# A minibinder against a tryptophan-bearing helix of a metallo-endopeptidase domain

A tryptophan projecting from a helix, among lysine and arginine side chains, was the most distinctive residue of the site studied here. The target was a lysine-specific metallo-endopeptidase domain-containing protein from Pseudomonadota, and the binder was a 63-residue miniprotein. All structures and binding effects described here were computed, not measured.

Target sequence: MSIQLNIGDHISSEPDFIAIPRELRGQAQWARTKAKWIARTIASAAVYFRSLSGGRSLTDLLNDRSIWVNYHASSDDFGYTDAVGGSEIAITTRSFRIGRWTVLATLVHELAHVNGASGDGGSQDAERAVLECGLGRRSELRSGVDDPWTPYDPTIGG

Starting binder sequence: RLSFRPEDYYGFDSSDFSTFYDAMKAFARRNGMTIEELESYDDDDDEIIDAFKEFVRENGFYR

Co-folded model of the target and the binder:
Amino acid sequence: MSIQLNIGDHISSEPDFIAIPRELRGQAQWARTKAKWIARTIASAAVYFRSLSGGRSLTDLLNDRSIWVNYHASSDDFGYTDAVGGSEIAITTRSFRIGRWTVLATLVHELAHVNGASGDGGSQDAERAVLECGLGRRSELRSGVDDPWTPYDPTIGG
Amino acid sequence: RLSFRPEDYYGFDSSDFSTFYDAMKAFARRNGMTIEELESYDDDDDEIIDAFKEFVRENGFYR
């Protein structure tokens, strides 16, 4: 009863969405586990996800077996969702290289798009989902100095 | 297709939010455990997850 991690048991319809390399599966599993912690324990995350146009809580999304978490080899982007309201997510080489907290932040960001968060260039809806999950460092957001490669890893920043 | 790019990192001013990591650190300290120990817990340990939930509520994290 969980979102599914592609460990070679899925062929995604999205170009270049592939199985998660074996050595990275532990990080993906950890991220799914901590997303479930957030869903159960962080009231602002639950409230915010229900407010998105998809209307589901983060718990409901994490229990949706139709959602697949794939891998993408991008060194630039953090993650992908196939479409607003879609069902195919990818987490990238870049996210995994930064660390498991970035993988977690990327996962909840993409789940916000699955739940209706806009992909428009000016929209902050998916980034707000990350912040409502408690996955932004307060000091980083206030400093005016942006570090796009460690947005959500508490062990790297600050 | 939707991409999560480095440019999308710019979020809300979150001065009123506490980070999930900061809450975990405070909870671990309160309960005499290391942050690494707490981070290793799975999603089936209802007792500790419920305790953490109550800690978050009681201490004003993510009101």
């Amino acid at each position: 009863m969980s979102i599914q991690l592609n460990i070679g048991d899925h062929i995604s319809s999205e170009p270049d969405f592939i199985a998660i390399p074996r050595e990275l599966r532990g990080q993906a599993q950890w991220a799914r586990t901590k997303a479930k912690w957030i869903a159960r324990t962080i009231a602002s995350a639950a409230v915010y996800f229900r407010s998105l146009s998809g209307g589901r809580s983060l718990t409901d999304l994490l229990n949706d077996r139709s959602i697949w978490v794939n891998y993408h080899a991008s060194s630039d982007d953090f993650g992908y969702t196939d479409a607003v309201g879609g069902s195919e997510i990818a987490i990238t080489t870049r996210s995994f290289r930064i660390g498991r907290w970035t993988v977690l932040a990327t996962l909840v960001h993409e789940l916000a798009h699955v739940n209706g968060a806009s992909g428009d260039g000016g929209s902050q809806d998916a980034e707000r989902a990350v912040l409502e999950c408690g996955l932004g460092r307060r000091s980083e957001l206030r400093s005016g100095v942006d570090d796009p490669w460690t947005p959500y890893d508490p062990t790297i920043g600050g | 297709r939707l991409s999560f790019r480095p440019e999308d990192y710019y979020g809300f001013d979150s001065s009123d939010f506490s980070t999930f990591y900061d809450a975990m650190k405070a909870f671990a300290r309160r309960n005499g455990m290391t942050i690494e120990e707490l981070e290793s817990y799975d999603d089936d340990d209802d007792e500790i997850i419920d305790a953490f939930k109550e800690f978050v509520r009681e201490n004003g994290f993510y009101r």

In the starting model, the binder's fourth helix lay across that tryptophan, target W37, while its second helix met target I38, I42 and W101. Every mutation was made in the binder, and each variant was compared with the baseline, the best design up to that point.

## The loop preceding the binder's second helix

Applied to the starting binder, F17A was predicted to be severely detrimental to binding. Binder F17 had rested against target L131 and E132, and with alanine no reliable pose emerged. The ring may have helped to seat this loop, a task for which a methyl group would be too small.

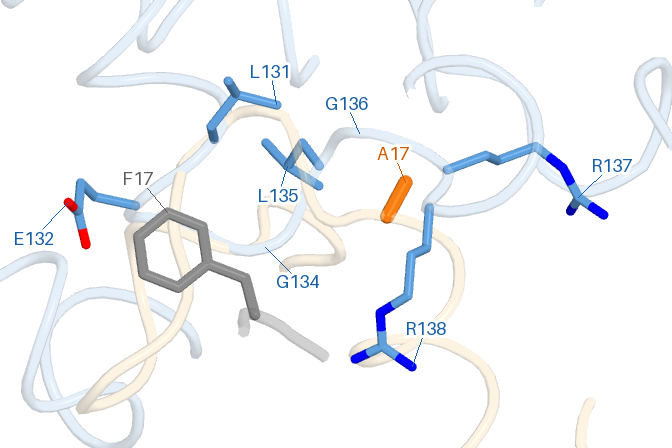
F17A overlaid on the earlier pose near target L131 and E132, with the old side chain in gray, the new one in orange and target residues in blue. Here and below, any dashes link polar atoms that lie close in one sampled model; the description keeps to bonds found in a majority of the models.

The S18P variant showed better predicted binding and became the baseline. The serine had only grazed target G134, and the proline made no persistent contact, although the binder settled differently. Contacts did not explain the gain; proline may have stiffened the loop in a useful conformation.

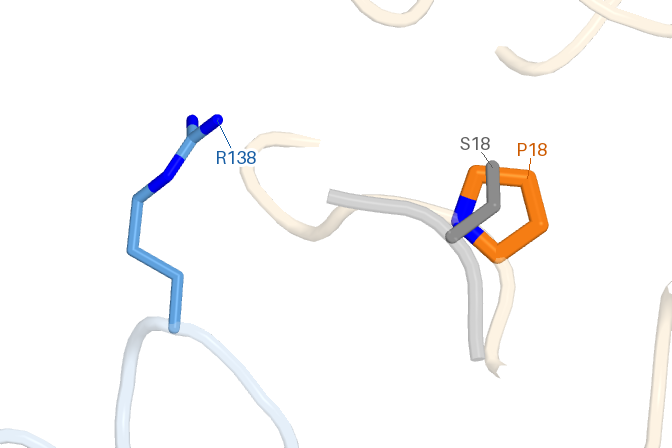
S18P, shown with target R138.

## Around target W101

For E39S/F52L, predicted affinity was heavily compromised. In the binder's third helix, S39 kept the backbone hydrogen bonds to target W30 and K34 but lost the glutamate's salt bridge to target R100. In the fourth helix, L52 still met target W37 and T41, as the phenylalanine had. The pose moved and binder F20 parted from target L135, but neither mutation could be assigned the loss alone.

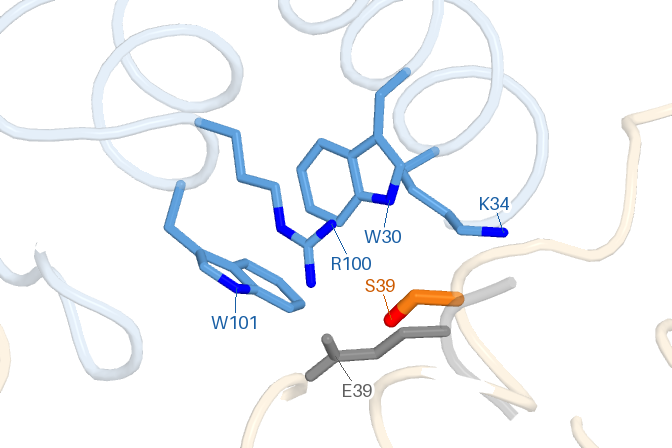
The E39S mutation among target W30, K34, R100 and W101.

When E39L was tried, modelled binding rose, and the mutation was carried forward. Leucine also gave up the salt bridge and kept the backbone bonds, but it added packing against target W101. Nonpolar contact with the indole was apparently worth more than an ion pair with target R100. In the adjusted pose, binder R1 gained contacts with target E14, P15 and F17, while binder F20 again left target L135.

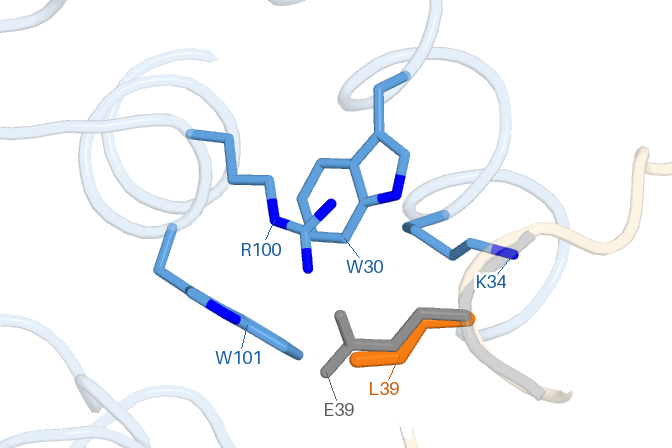
E39L beside target W30, K34, R100 and W101.

With F20G in the binder, affinity was expected to fall sharply. Binder F20, in the second helix, had packed against target I38, I42, W101 and G134, with a backbone hydrogen bond to the last. The glycine variant had no dependable pose, probably because it emptied this hydrophobic patch and may also have loosened the helix.

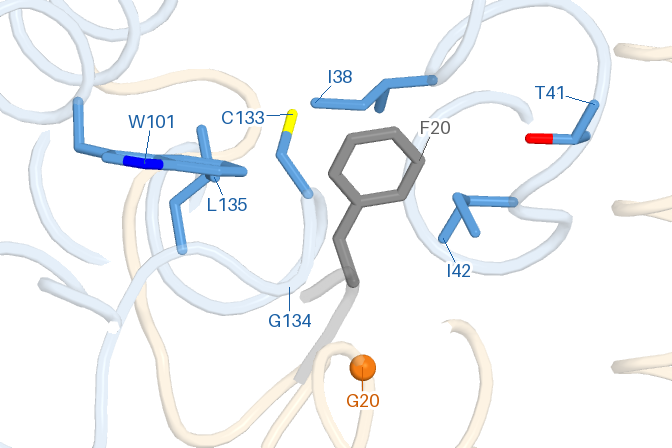
F20G overlaid on the earlier pose, with target I38, I42, W101 and G134.

## The margins of the interface

R63Q was predicted to be neutral for binding and was not retained. The binder's terminal arginine had brushed target S44 and E132, and glutamine merely brushed target A43. Binder R5 also lost contact with target D77. A chain end so lightly engaged seemed to have little need of its charge.

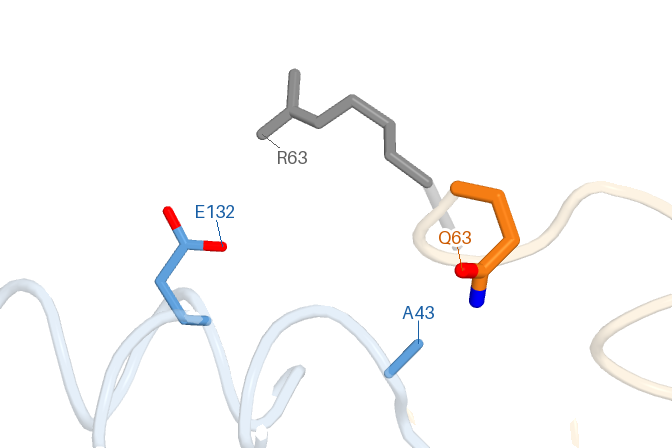
R63Q near target A43 and E132.

The Y9D/Y62D variant showed improved computed binding and replaced the baseline. Binder Y9, in the first helix, had packed against target L141, and Y62, in the terminal loop, against target I42 and G134. Neither aspartate replaced that packing, with D62 only skimming target A43. As the binder repositioned, its F20 regained target L135 and its R1 lost the contacts gained earlier. Added negative charge may have suited this arginine-rich site, but the contacts gave no clear explanation and the two mutations were not separated.

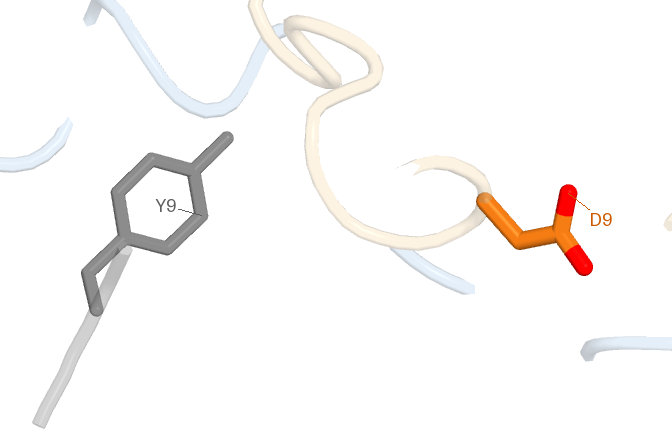
Y9D, with the old binder overlaid on the new pose and no target residue close enough to draw.

For Y41K, predicted affinity was essentially unaltered, and the baseline stood. Despite a change in pose, both residues at this loop position hydrogen-bonded to target K34 through the backbone, which plausibly explained why such different side chains were tolerated.

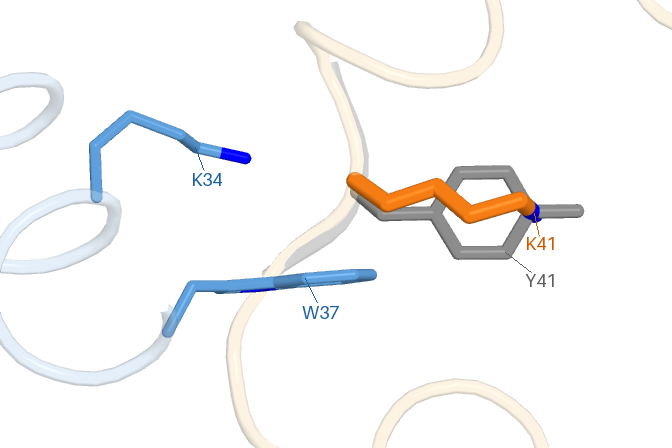
Y41K beside target K34 and W37.

## The binder's fourth helix and the outlying loops

When I49V/F52L was tried, modelled binding dropped steeply. Binder V49 still touched target W37 and R40, and L52 still touched target W37 and T41, but both side chains were smaller and presumably fitted less closely. The displaced binder lost the backbone hydrogen bond from its D42 to target W37 and the packing of its F20 on target L135. The contacts of binder R1 returned, so these were no sign of a better design. Both variants containing F52L had fared badly, although it was never tested alone.

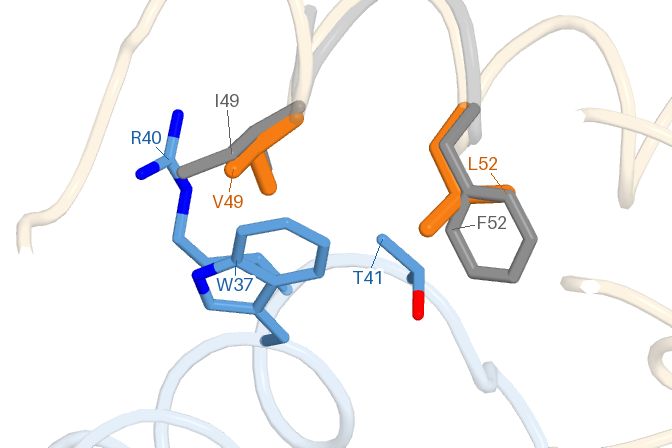
I49V/F52L against target W37, R40 and T41.

With S14D, affinity was expected to hold steady, and the serine was kept. Binder S14, in a loop, had hydrogen-bonded to target R138. The pose changed and the aspartate found no lasting partner, despite a charge complementary to arginine. That hydrogen bond therefore appeared dispensable.

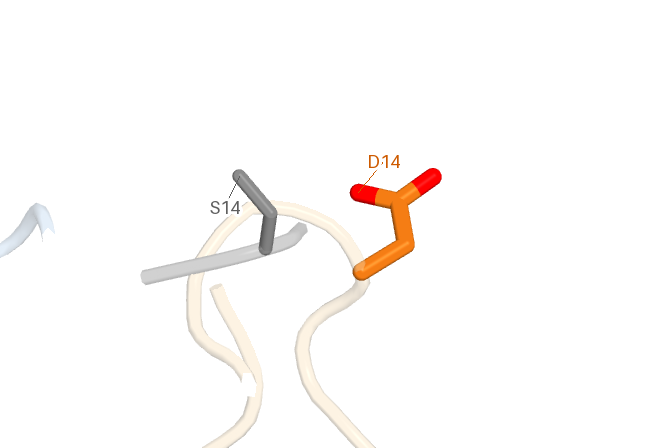
S14D, with the old binder overlaid on the new pose and no target residue within drawing range.

Applied to the baseline, D62G was predicted to be neutral and was not adopted. Glycine exchanged the aspartate's glancing contact with target A43 for a backbone hydrogen bond to target S44, in a somewhat different pose. This suggested that the earlier gain had not depended on a charge at binder position 62.

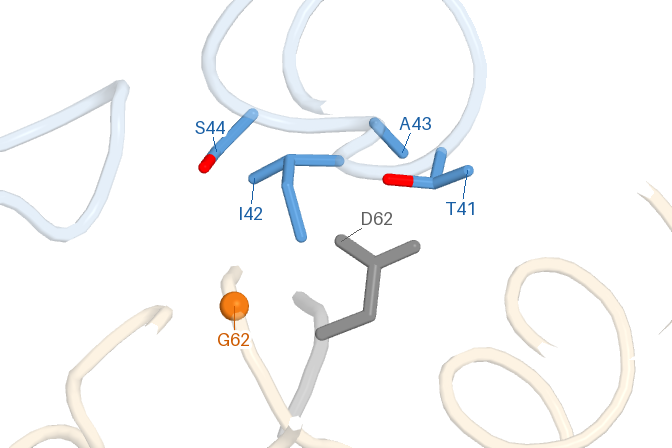
D62G near target T41, I42, A43 and S44.

The I49A variant showed far poorer predicted binding. Alanine remained in contact with target W37 and R40, but the binder moved and its D42 again lost the backbone bond to target W37. Isoleucine's branched bulk probably covered the indole and the aliphatic stem of the arginine in a way that a methyl group could not.

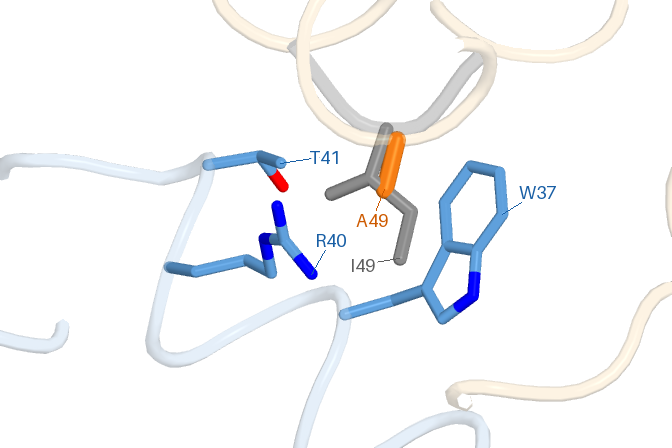
I49A facing target W37, R40 and T41.

For Y21F/I49A, computed affinity was badly compromised. In the binder's second helix, F21 kept the tyrosine's packing on target W101 but not on target P154, while A49 retained its neighbours. The shifted pose brought binder L38 onto target W37, but broke the bond from binder D42 and separated binder F20 from target L135. Because I49A was very damaging alone, the result said little about the tyrosine hydroxyl.

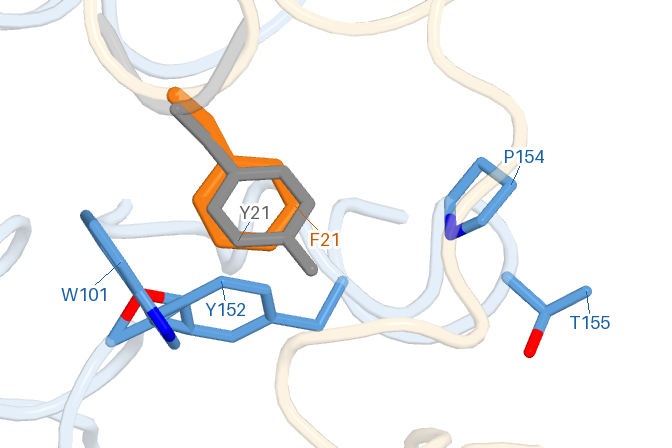
The Y21F mutation near target W101, Y152, P154 and T155.

## The target's tryptophans and the neighbouring loop

When L39W was tried, modelled binding fell a long way. The binder's new tryptophan packed on target R100 as well as W101, but the pose shifted and the backbone bond to target W30 disappeared, leaving that to target K34. The indole was probably too bulky for a space that accommodated leucine.

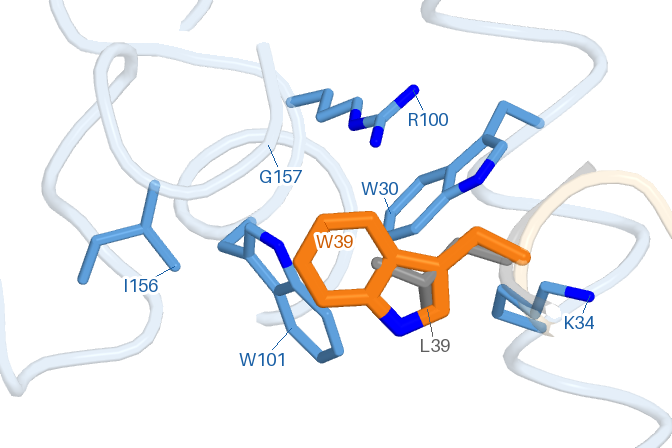
L39W among target W30, K34, R100 and W101.

With F52Y, affinity was expected to decline markedly. Tyrosine met target W37 and T41 just as phenylalanine had, but the binder moved, its V56 lost target I42, and its R1 contacts reappeared. The added hydroxyl may have crowded a snug site or been buried without a partner.

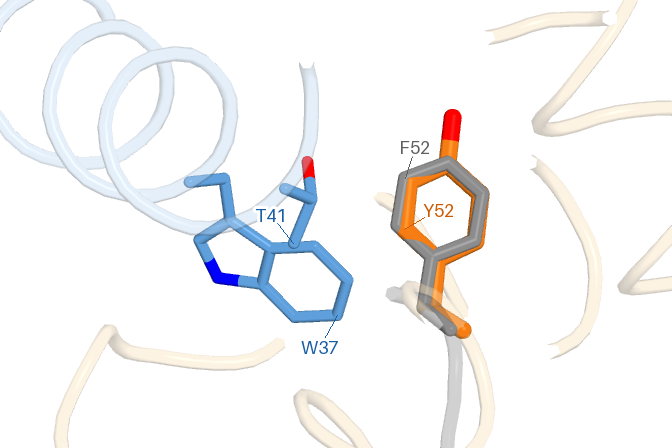
F52Y against target W37 and T41.

L39N/K53E was predicted to be strongly detrimental. Binder N39 kept the backbone bond to target W30 but lost both the bond to target K34 and the packing on target W101. In the fourth helix, E53 still lay against target T41, and the altered pose again restored the binder's R1 contacts. The result fitted a preference for leucine at position 39, though the charge reversal at 53 could also have contributed.

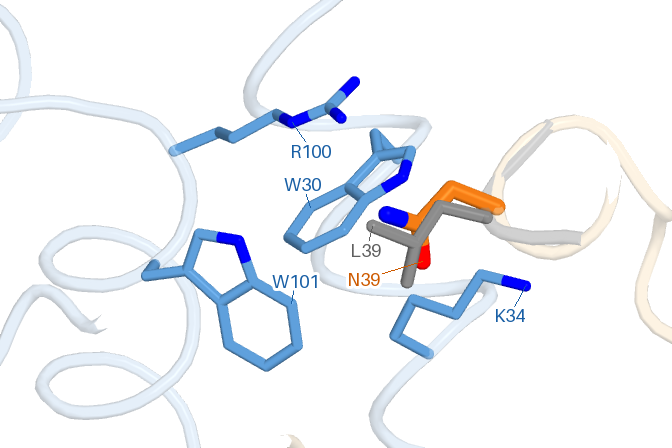
The L39N mutation beside target W30, K34, R100 and W101.

The S14N variant showed unchanged predicted binding and was set aside. In a shifted pose, asparagine traded the serine's bond to target R138 for packing on target L131 and a hydrogen bond to the backbone of target G136. Like aspartate, it indicated that this position accepted various small polar residues.

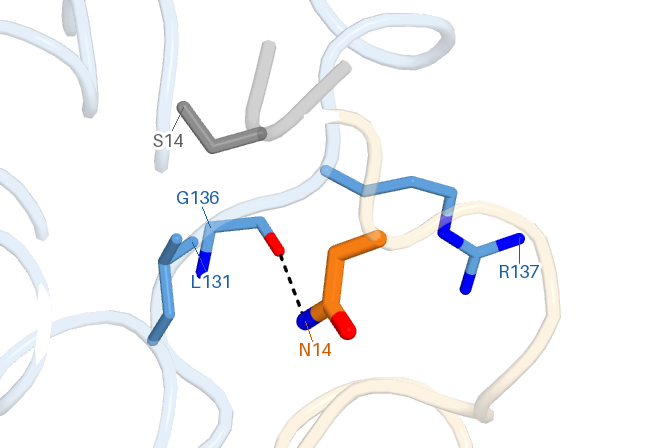
S14N near target L131, G136 and R137, with the old binder overlaid on the new pose.

For I48L, predicted affinity was about the same, so isoleucine remained. Both isomers packed against target W37 from the fourth helix, and binder L39 gained contact with target W30. Preserving hydrophobic volume seemed sufficient here.

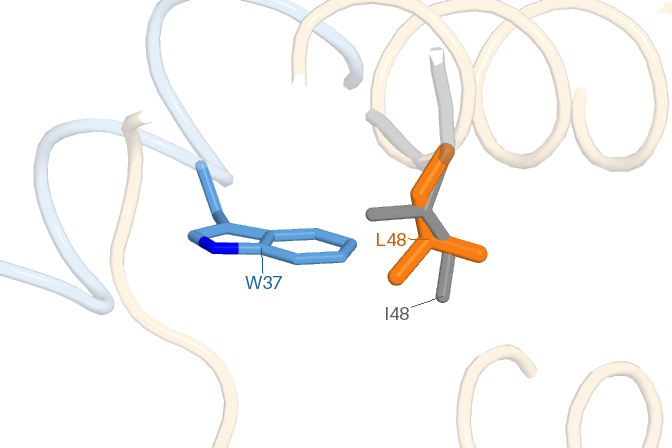
I48L against target W37.

## The resulting interface

The best design carried Y9D/S18P/E39L/Y62D. It was predicted to bind far better than the starting binder, with a confidently modelled interface.

Final binder sequence: RLSFRPEDDYGFDSSDFPTFYDAMKAFARRNGMTIEELLSYDDDDDEIIDAFKEFVRENGFDR

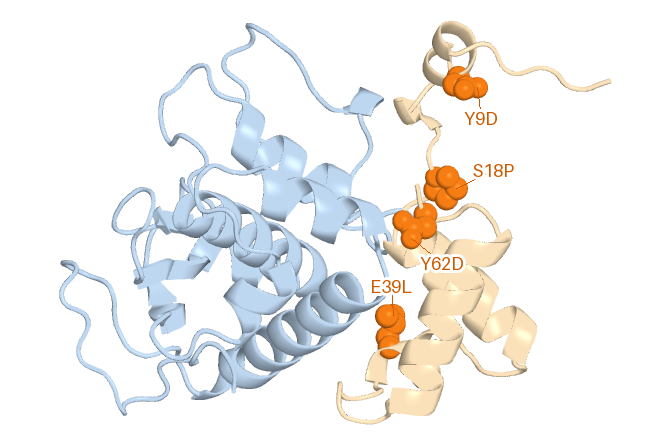
The final complex, with the target in pale blue, the binder in pale orange and side chains that differ from the start as orange spheres.

The predictions favored a binder with closely fitted hydrophobic side chains on two patches. Against target W37, R40 and T41, they favored isoleucine at binder position 49 and phenylalanine at 52, with isoleucine or leucine at 48. Around target I38, I42 and W101, they favored phenylalanine at binder position 20 and the medium-sized, nonpolar leucine at 39. Phenylalanine at 17 and proline at 18 were preferred in the preceding loop, although the final model showed only a backbone bond from binder F17, to target R137.

Binder D22, D43, D46 and D50 formed modelled salt bridges with target R137, K36 and R40, but were never varied. Binder positions 14, 41, 62 and 63 tolerated change, and the tyrosines at 9 and 62 were better replaced, at least as a pair. The predictions argued against stripping the rings from 17 or 20, shrinking 49, adding a hydroxyl at 52 or enlarging 39 to tryptophan.